Side-chain changes in a nanobody against a DUF6883 domain-containing protein

Target, a DUF6883 domain-containing protein from Desulfobacterales (possibly a single domain of it): MTLGDIVDEIFIDPRKLTHYALNLNSLHGKHKAIVFQKVFNYNQNNHNHLLKQLQNKALKSETFFHSKDKYGSRYTVDIDIEGINKQKGTVRTGWIITKNSNQARLATIYVLKEKK

Starting nanobody, numbered sequentially rather than by an antibody scheme: QVQLVESGGGLVQAGGSLRLSCAASGYTGFIHAYGWFRQAPGKEREGVAAMIVGIGYTLYADSVKGRFTISRDKGKNTVYLQMDSLKPEDTATYYCAAEGWGRGDYDEYQWGQGTQVTVSS

Co-folded model of the target and the binder:
């Protein structure tokens, strides 16, 4: 089952990348940003390369149910990502689908694995 | 929800060691990073150490590299901070933090109550 079997579209607020996951100056997101830079050479300035891969791959990727509560259903999608210098690894993404929505919204993103 | 409880703080002489513990209770399946922060009187809270769940990377502030070690016991949902070669400058309230996929479409942080570490000269 893919994320595309559950929703027709995704939404990724670019600020999830630029202000948090790739922001080395964020008090709370700095550790994610360090790992993204170390593994893939992604940062705030080249985030569009990561964003395009997420947009192209998320709906086609296998999804796993994570949880459901009053805020919606949550699914994880582990996506194979290629870094700026062809580094390979897996990024875990978390998606929420609120009630009556046919859109999954990116909630969380972080590096899961390096591939060597 | 996750609750975090720190323990192990106390008074120690310079050059000594302490081991802080942070017990996580509740549902921890959403947590993807643990960290230790500290705040000395009159100073801003600063990050000390972090551990990324899964990939296993550890990160340290420059001021504690080589002296402090973050570790985790998955079976007990407990995170540790081993603090060796302590200096008076390490005197602070130490806080455990967990970052996880919370409610809505944002990660959330959960904080412990803090434990005091005092290093005498």
């Amino acid at each position: 089952m893919t994320l595309g079997d559950i929703v027709d579209e995704i939404f990724i607020d670019p600020r999830k990348l630029t202000h948090y996951a790739l922001n080395l100056n964020s008090l709370h997101g700095k550790h994610k940003a360090i790992v993204f830079q170390k593994v893939f050479n992604y940062n705030q300035n080249n985030h569009n390369h990561l964003l395009k891969q997420l947009q192209n791959k998320a709906l086609k990727s296998e999804t796993f149910f994570h949880s459901k509560d009053k805020y919606g259903s949550r699914y994880t999608v582990d996506i194979d990502i290629e870094g700026i210098n062809k580094q390979k690894g897996t990024v875990r993404t978390g998606w929420i689908i609120t009630k009556n929505s046919n859109q999954a919204r990116l909630a969380t993103i972080y590096v899961l694995k390096e591939k060597k | 929800q996750v609750q975090l409880v720190e323990s192990g703080g106390g008074l120690v002489q310079a050059g000594g060691s302490l081991r802080l513990s942070c017990a996580a209770s509740g549902y921890t399946g959403f947590i993807h990073a643990y960290g230790w922060f500290r705040q000395a009187p009159g100073k801003e809270r600063e990050g000390v150490a972090a551990m990324i769940v899964g990939i296993g990377y550890t990160l340290y502030a420059d001021s504690v590299k080589g002296r402090f070690t973050i570790s985790r016991d998955k079976g007990k949902n407990t995170v540790y901070l081993q603090m060796d070669s302590l200096k008076p400058e390490d005197t602070a309230t130490y806080y455990c933090a967990a970052e996880g996929w919370g409610r809505g479409d944002y990660d959330e942080y959960q904080w412990g109550q803090g434990t005091q570490v005092t290093v005498s000269s």

All structures and binding effects here were predicted by computer, and none was measured experimentally.

1. With leucine in place of Ile55 and threonine in place of Tyr57, both in the binder's CDR2, predicted affinity decreased relative to the starting baseline. Ile55 had rested against target Leu112, while Tyr57 had lain across target Val35, Lys38 and Val39 and hydrogen-bonded to Glu114. The variant could not be placed reliably on the target. Threonine was probably too short to cover that patch, though leucine may have contributed to the loss.

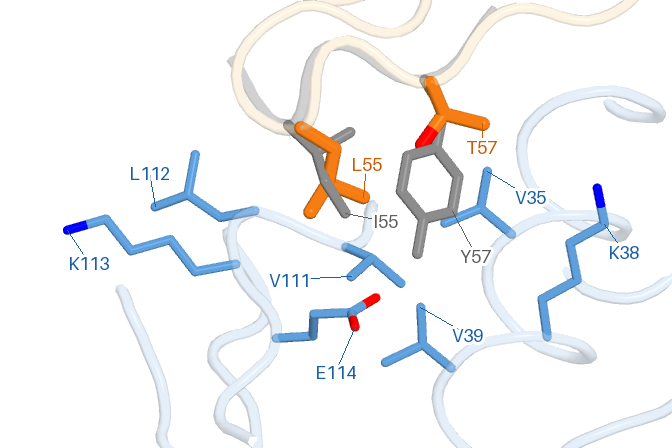
Leucine in place of Ile55 and threonine in place of Tyr57, with old side chains gray, new ones orange, and target residues including Val35, Leu112 and Glu114 blue. These views use one predicted model apiece and draw its polar contacts as dashes; the text counts only contacts that most of the models share.

2. Valine in place of Ile55, paired with leucine in place of Trp101 in CDR3, had a negative predicted effect. The tryptophan had occupied a broad site formed by target His66, Arg74, Tyr75, Gly94, Trp95, Ala107 and Thr108. No dependable binding geometry emerged for the variant. Leucine is hydrophobic but much smaller than tryptophan, so an underfilled site was one plausible cause.

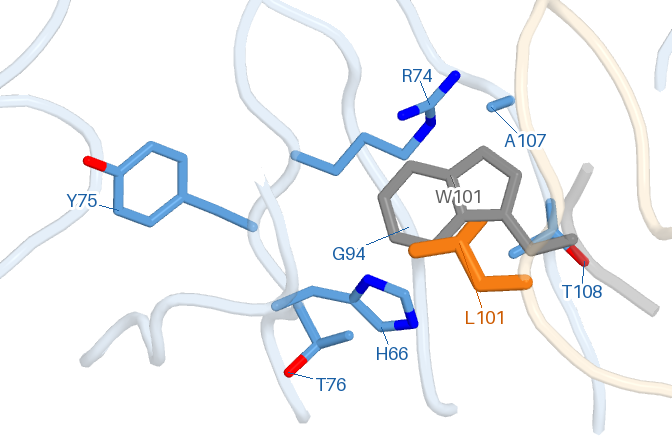
Leucine in place of Trp101, with target His66, Arg74, Tyr75 and Thr108.

3. Predicted affinity decreased with aspartate in place of Tyr57 and glycine in place of Asp105. In the baseline, Asp105 of CDR3 had formed a salt bridge with target Arg105, touched Ala107 and made a backbone hydrogen bond to Lys16. The new contacts were uncertain, but glycine cannot form that bridge, and aspartate would offer a short, charged group to the target valines beside binder position 57.

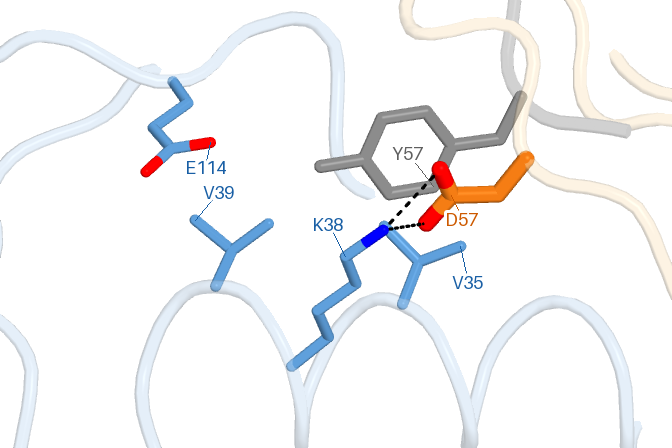
Aspartate in place of Tyr57, with target Val35, Lys38, Val39 and Glu114.

4. For leucine in place of Ile55 together with tyrosine in place of Trp101, the predicted effect was negative. The complex was too uncertain to show whether Leu55 kept the contact with target Leu112. Tyrosine preserved aromatic character at position 101, but its smaller ring and polar tip may have fitted the tryptophan site poorly.

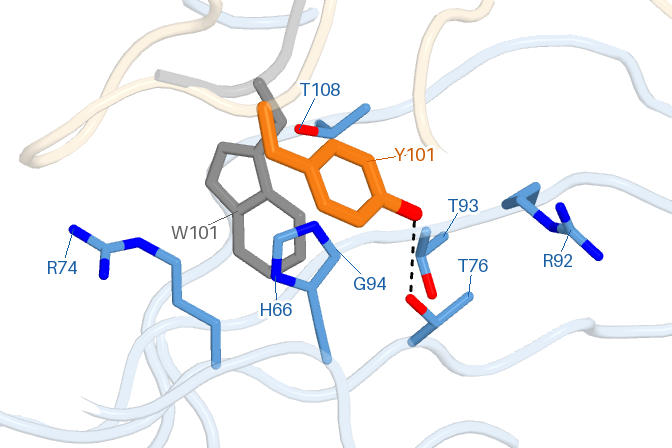
Tyrosine in place of Trp101, with target His66, Arg74, Thr76 and Gly94.

5. This trial put methionine in place of Trp101 and phenylalanine in place of Arg103, and predicted affinity decreased. Arg103, also in CDR3, had leaned on target Tyr71. The variant had no trustworthy placement, so the explanation was only an inference: flexible methionine lacks the broad, flat face of an indole, and phenylalanine gives up arginine's charge and hydrogen-bond donors.

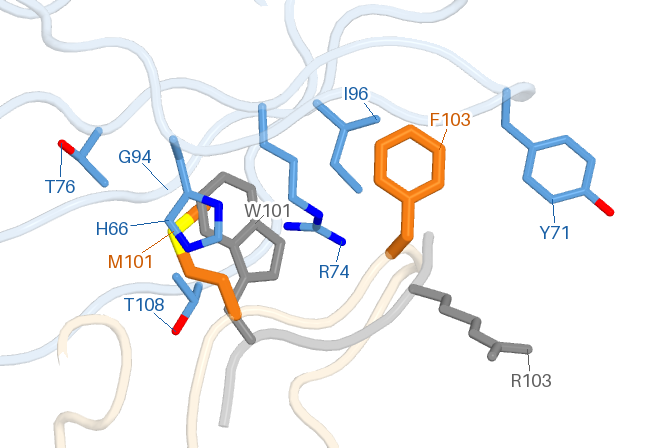
Methionine in place of Trp101 and phenylalanine in place of Arg103, with target His66, Tyr71 and Arg74.

6. Threonine in place of Ile52 and arginine in place of Tyr57 gave a negative predicted effect. Ile52 of CDR2 had sat against target His31, and neither new residue could be positioned with confidence. Arginine could in principle pair with target Glu114, but it would also bring positive charge near Lys38 and remove the ring that had covered Val35 and Val39.

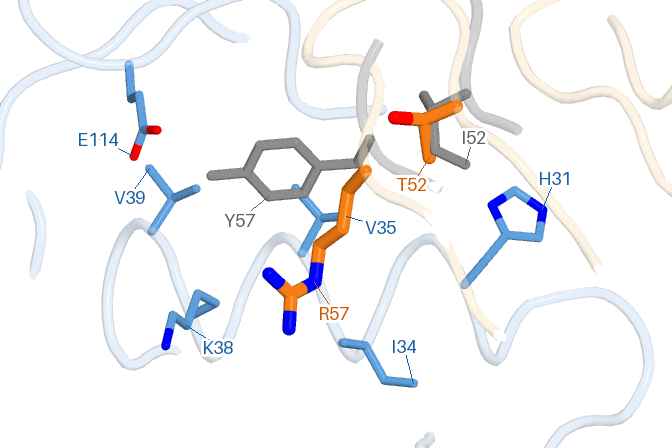
Arginine in place of Tyr57 and threonine in place of Ile52, with target His31, Val35, Lys38 and Glu114.

7. With leucine in place of Arg103 and lysine in place of Asp105, predicted affinity decreased. The modelling did not settle on a bound arrangement. Charge reversal was a reasonable suspect, since lysine would face target Arg105 and Lys16 where an acid had been. Altering the contact between binder position 103 and target Tyr71 may also have mattered.

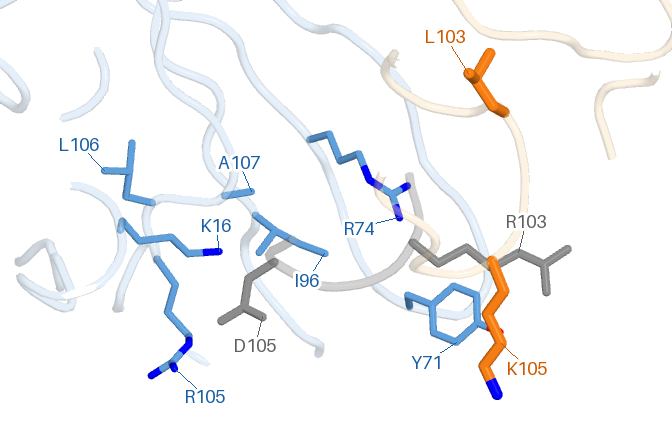
Lysine in place of Asp105 and leucine in place of Arg103, laid onto the baseline's pose, with target Lys16, Tyr71 and Arg105.

8. The predicted effect of lysine in place of Tyr57 and phenylalanine in place of Trp101 was negative. The variant's contacts could not be read reliably. Both broadly engaged aromatic residues were altered at once, so the loss may have come from removing the ring beside target Val35 and Val39, from shrinking the ring beside target His66 and Arg74, or from both.

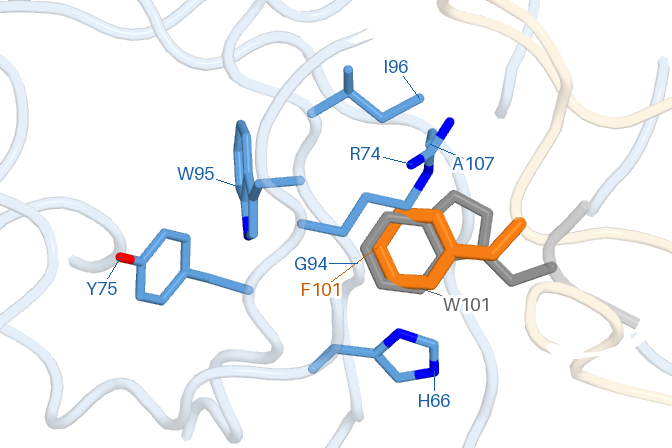
Phenylalanine in place of Trp101, with target His66, Arg74, Tyr75 and Trp95.

9. With alanine in place of Ile52 and valine in place of Ile55, predicted affinity increased. Ala52 gave up the contact with target His31 and only grazed Val35. Where Ile55 had rested on target Leu112, Val55 met Val35, Val111 and Lys113 and formed a backbone-to-backbone hydrogen bond with Leu112. Elsewhere, binder His32 reached target Lys32, and binder Arg103 gained a salt bridge with target Asp69. The smaller side chains may together have let CDR2 settle closer to the target strand. Both changes entered the baseline.

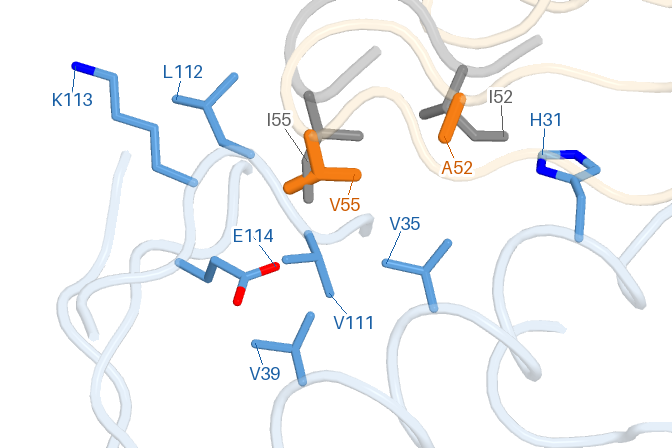
Valine in place of Ile55 and alanine in place of Ile52, with target His31, Val35, Leu112 and Lys113.

10. Isoleucine in place of Thr28 in CDR1 and tyrosine in place of Gly100 in CDR3 had a large positive predicted effect. Neither position touched the target consistently, before or after. Binder Asp105 regained its salt bridge with target Arg105, and binder Trp101 lost a contact with target Ile96, but these shifts did not explain so large a gain. Replacing glycine might have stiffened CDR3, although neither change was tested alone. Both were carried forward.

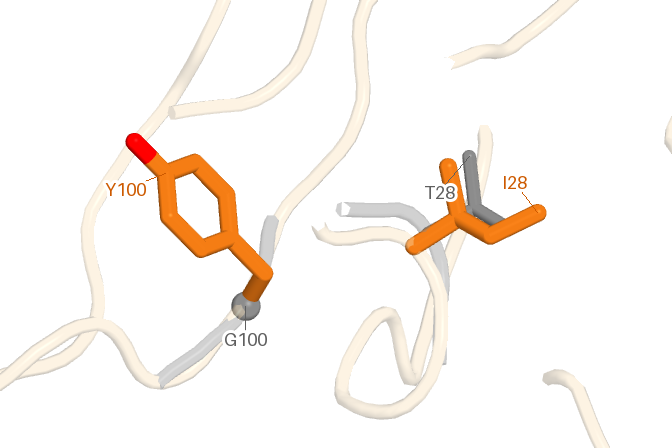
Isoleucine in place of Thr28 and tyrosine in place of Gly100, with no target residue close enough to be drawn.

11. Predicted affinity decreased when CDR3 carried proline in place of Gly102 and tyrosine in place of Asp105. The glycine backbone had hydrogen-bonded to target His66, whereas proline, which is rigid and lacks an amide hydrogen, only brushed His66 and Ser67. Tyr105 kept the backbone bond to target Lys16 and lay against Ile96 and Arg105, but lost the salt bridge. Binder Trp101 also traded target Tyr75 for Ile96. The added packing apparently did not repay the lost polar interactions.

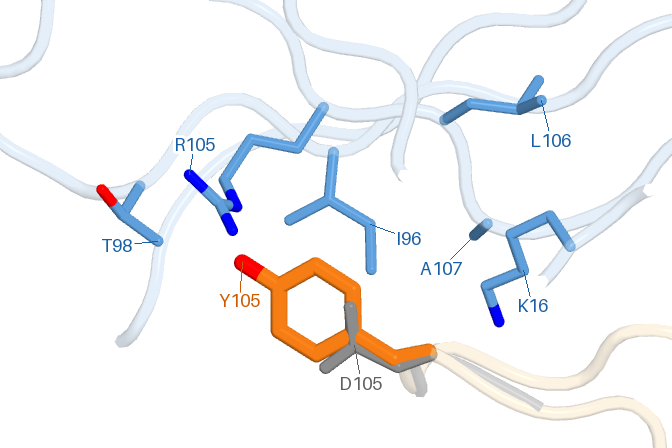
Tyrosine in place of Asp105, with target Lys16, Ile96 and Arg105.

12. Alanine in place of Gly29 in CDR1 and phenylalanine in place of Tyr106 in CDR3 left predicted affinity about the same. Position 29 made no lasting target contact in either form. Tyr106 had only skimmed target Lys16, while Phe106 settled against target Tyr20, which suggested that the hydroxyl contributed little. Neither change was kept.

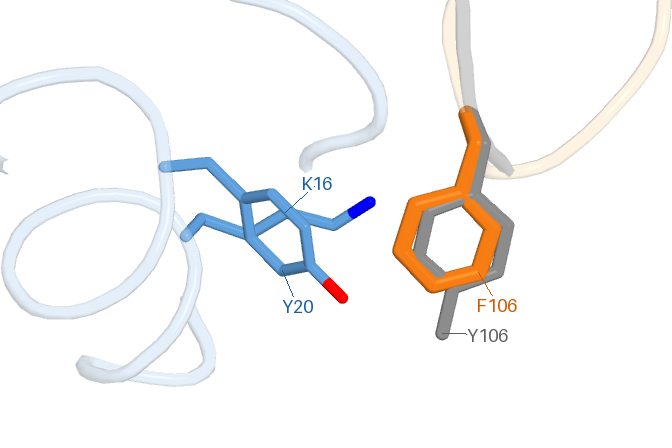
Phenylalanine in place of Tyr106, with target Lys16 and Tyr20.

13. Combining phenylalanine in place of Tyr106 with alanine in place of Asp107 had a negative predicted effect. Asp107 of CDR3 had hydrogen-bonded to target Tyr20 and Thr108 and formed a salt bridge with Lys32. Alanine made only faint contact with Lys32 and Thr108, while Phe106 rested on target Lys16. Binder His32 and Glu99 formed new polar contacts with target Lys32, apparently without making up the deficit. Because Phe106 had been tolerated in the previous trial, the missing carboxylate was the likelier cause.

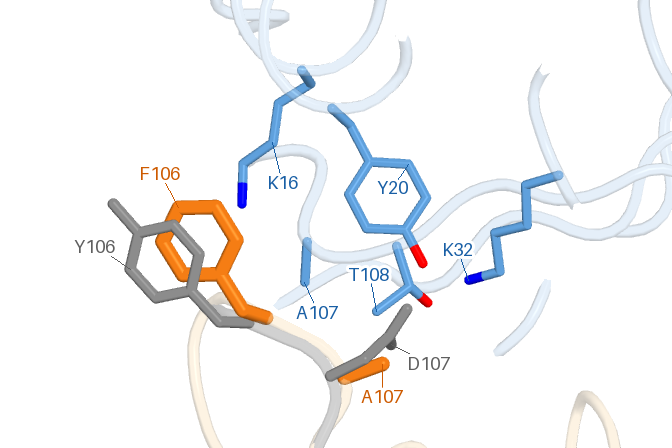
Alanine in place of Asp107 and phenylalanine in place of Tyr106, with target Lys16, Tyr20, Lys32 and Thr108.

14. In CDR1, threonine in place of Phe30 and tyrosine in place of His32 decreased predicted affinity. Phe30 had covered target His66 and Thr76, but threonine made only glancing contact with His66 and Tyr110. Tyr32 kept the histidine's contact with target Tyr110 and added His31 and Lys32, while binder Glu99 lost its packing against target His31. Losing the phenyl ring, crowding Glu99, or both could have been responsible.

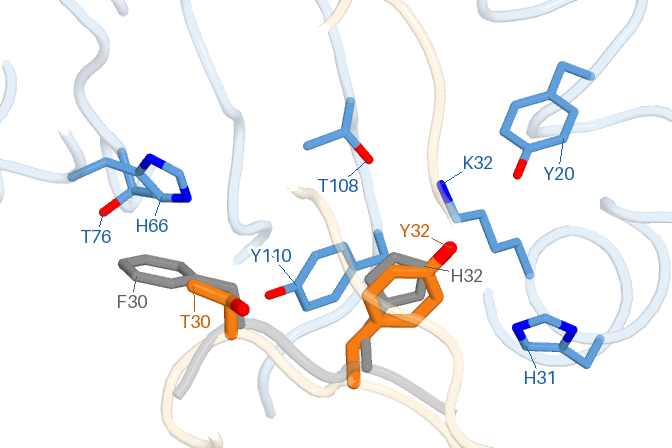
Tyrosine in place of His32 and threonine in place of Phe30, with target His31, Lys32, His66, Thr76 and Tyr110.

15. The predicted effect was roughly neutral for arginine in place of Tyr27 in CDR1 and histidine in place of Arg103. Arg27 retained the hydrogen bond to the backbone of target His66 but lost tyrosine's other contacts with that residue. His103 kept the backbone hydrogen bond and packing with target Arg74 while giving up the salt bridge to Asp69. The retained interactions may have mattered more than those lost. The baseline stayed as it was.

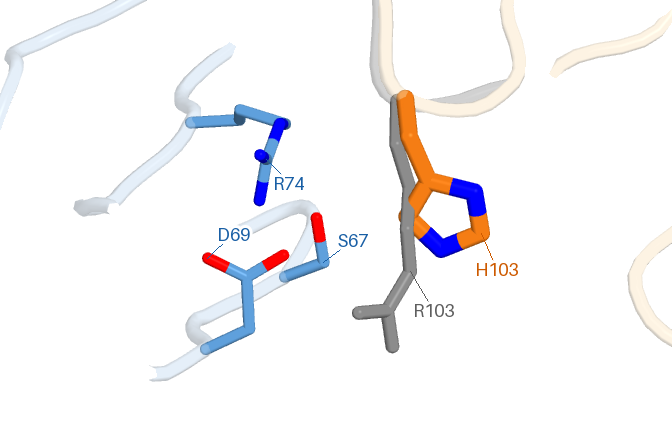
Histidine in place of Arg103, with target Ser67, Asp69 and Arg74.

16. With valine in place of His32 and asparagine in place of Tyr109 in CDR3, predicted affinity decreased sharply. Val32 still met target Tyr110, and Asn109 hydrogen-bonded to target His28, which tyrosine had scarcely reached, so the local contacts did not explain the drop. Farther away, binder Phe30 lost target Thr76, and binder Gly102 lost its backbone bond to target His66. The replaced rings may have helped hold the loops in position.

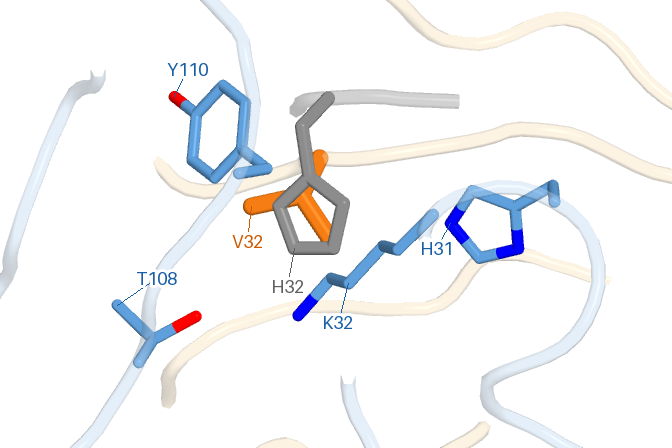
Valine in place of His32, with target His31, Lys32, Thr108 and Tyr110.

The best design was the baseline from trial 10, with isoleucine in place of Thr28, alanine in place of Ile52, valine in place of Ile55 and tyrosine in place of Gly100. Its predicted affinity was far higher than that of the starting nanobody, and its interface was modelled with moderate confidence.

Final sequence: QVQLVESGGGLVQAGGSLRLSCAASGYIGFIHAYGWFRQAPGKEREGVAAMAVGVGYTLYADSVKGRFTISRDKGKNTVYLQMDSLKPEDTATYYCAAEYWGRGDYDEYQWGQGTQVTVSS

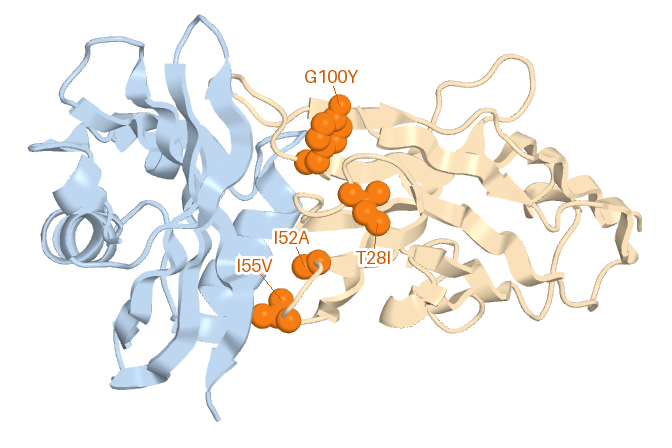
The whole final complex, with the target pale blue, the binder pale orange and the side chains that differ from the start as orange spheres.

Against this target, the predictions favored large aromatic anchors on the binder: Trp101 on the strands around target His66, Arg74 and Thr108, and Tyr57 across the helix bearing target Val35, Lys38 and Val39. Every replacement of either lowered predicted affinity, although each came with a second change. Binder Tyr27, Phe30, His32, Ala33 and Leu59 supplied further packing.

They also favored acids in CDR3, with Asp105 facing target Arg105 and Asp107 engaging target Lys32, Tyr20 and Thr108. Binder Glu99, never varied, hydrogen-bonded to target Tyr20 and His31. The smaller Ala52 and Val55 were preferred as a pair, as were Ile28 and Tyr100 despite their lack of steady target contact. Binder positions 27, 29, 103 and 106 each tolerated at least one alternative.

The changes to avoid, going by these paired predictions, were shrinking the aromatic anchors, putting charge at binder position 57, removing the acid at 105 or 107, placing proline at 102, and replacing the rings at 30, 32 and 109.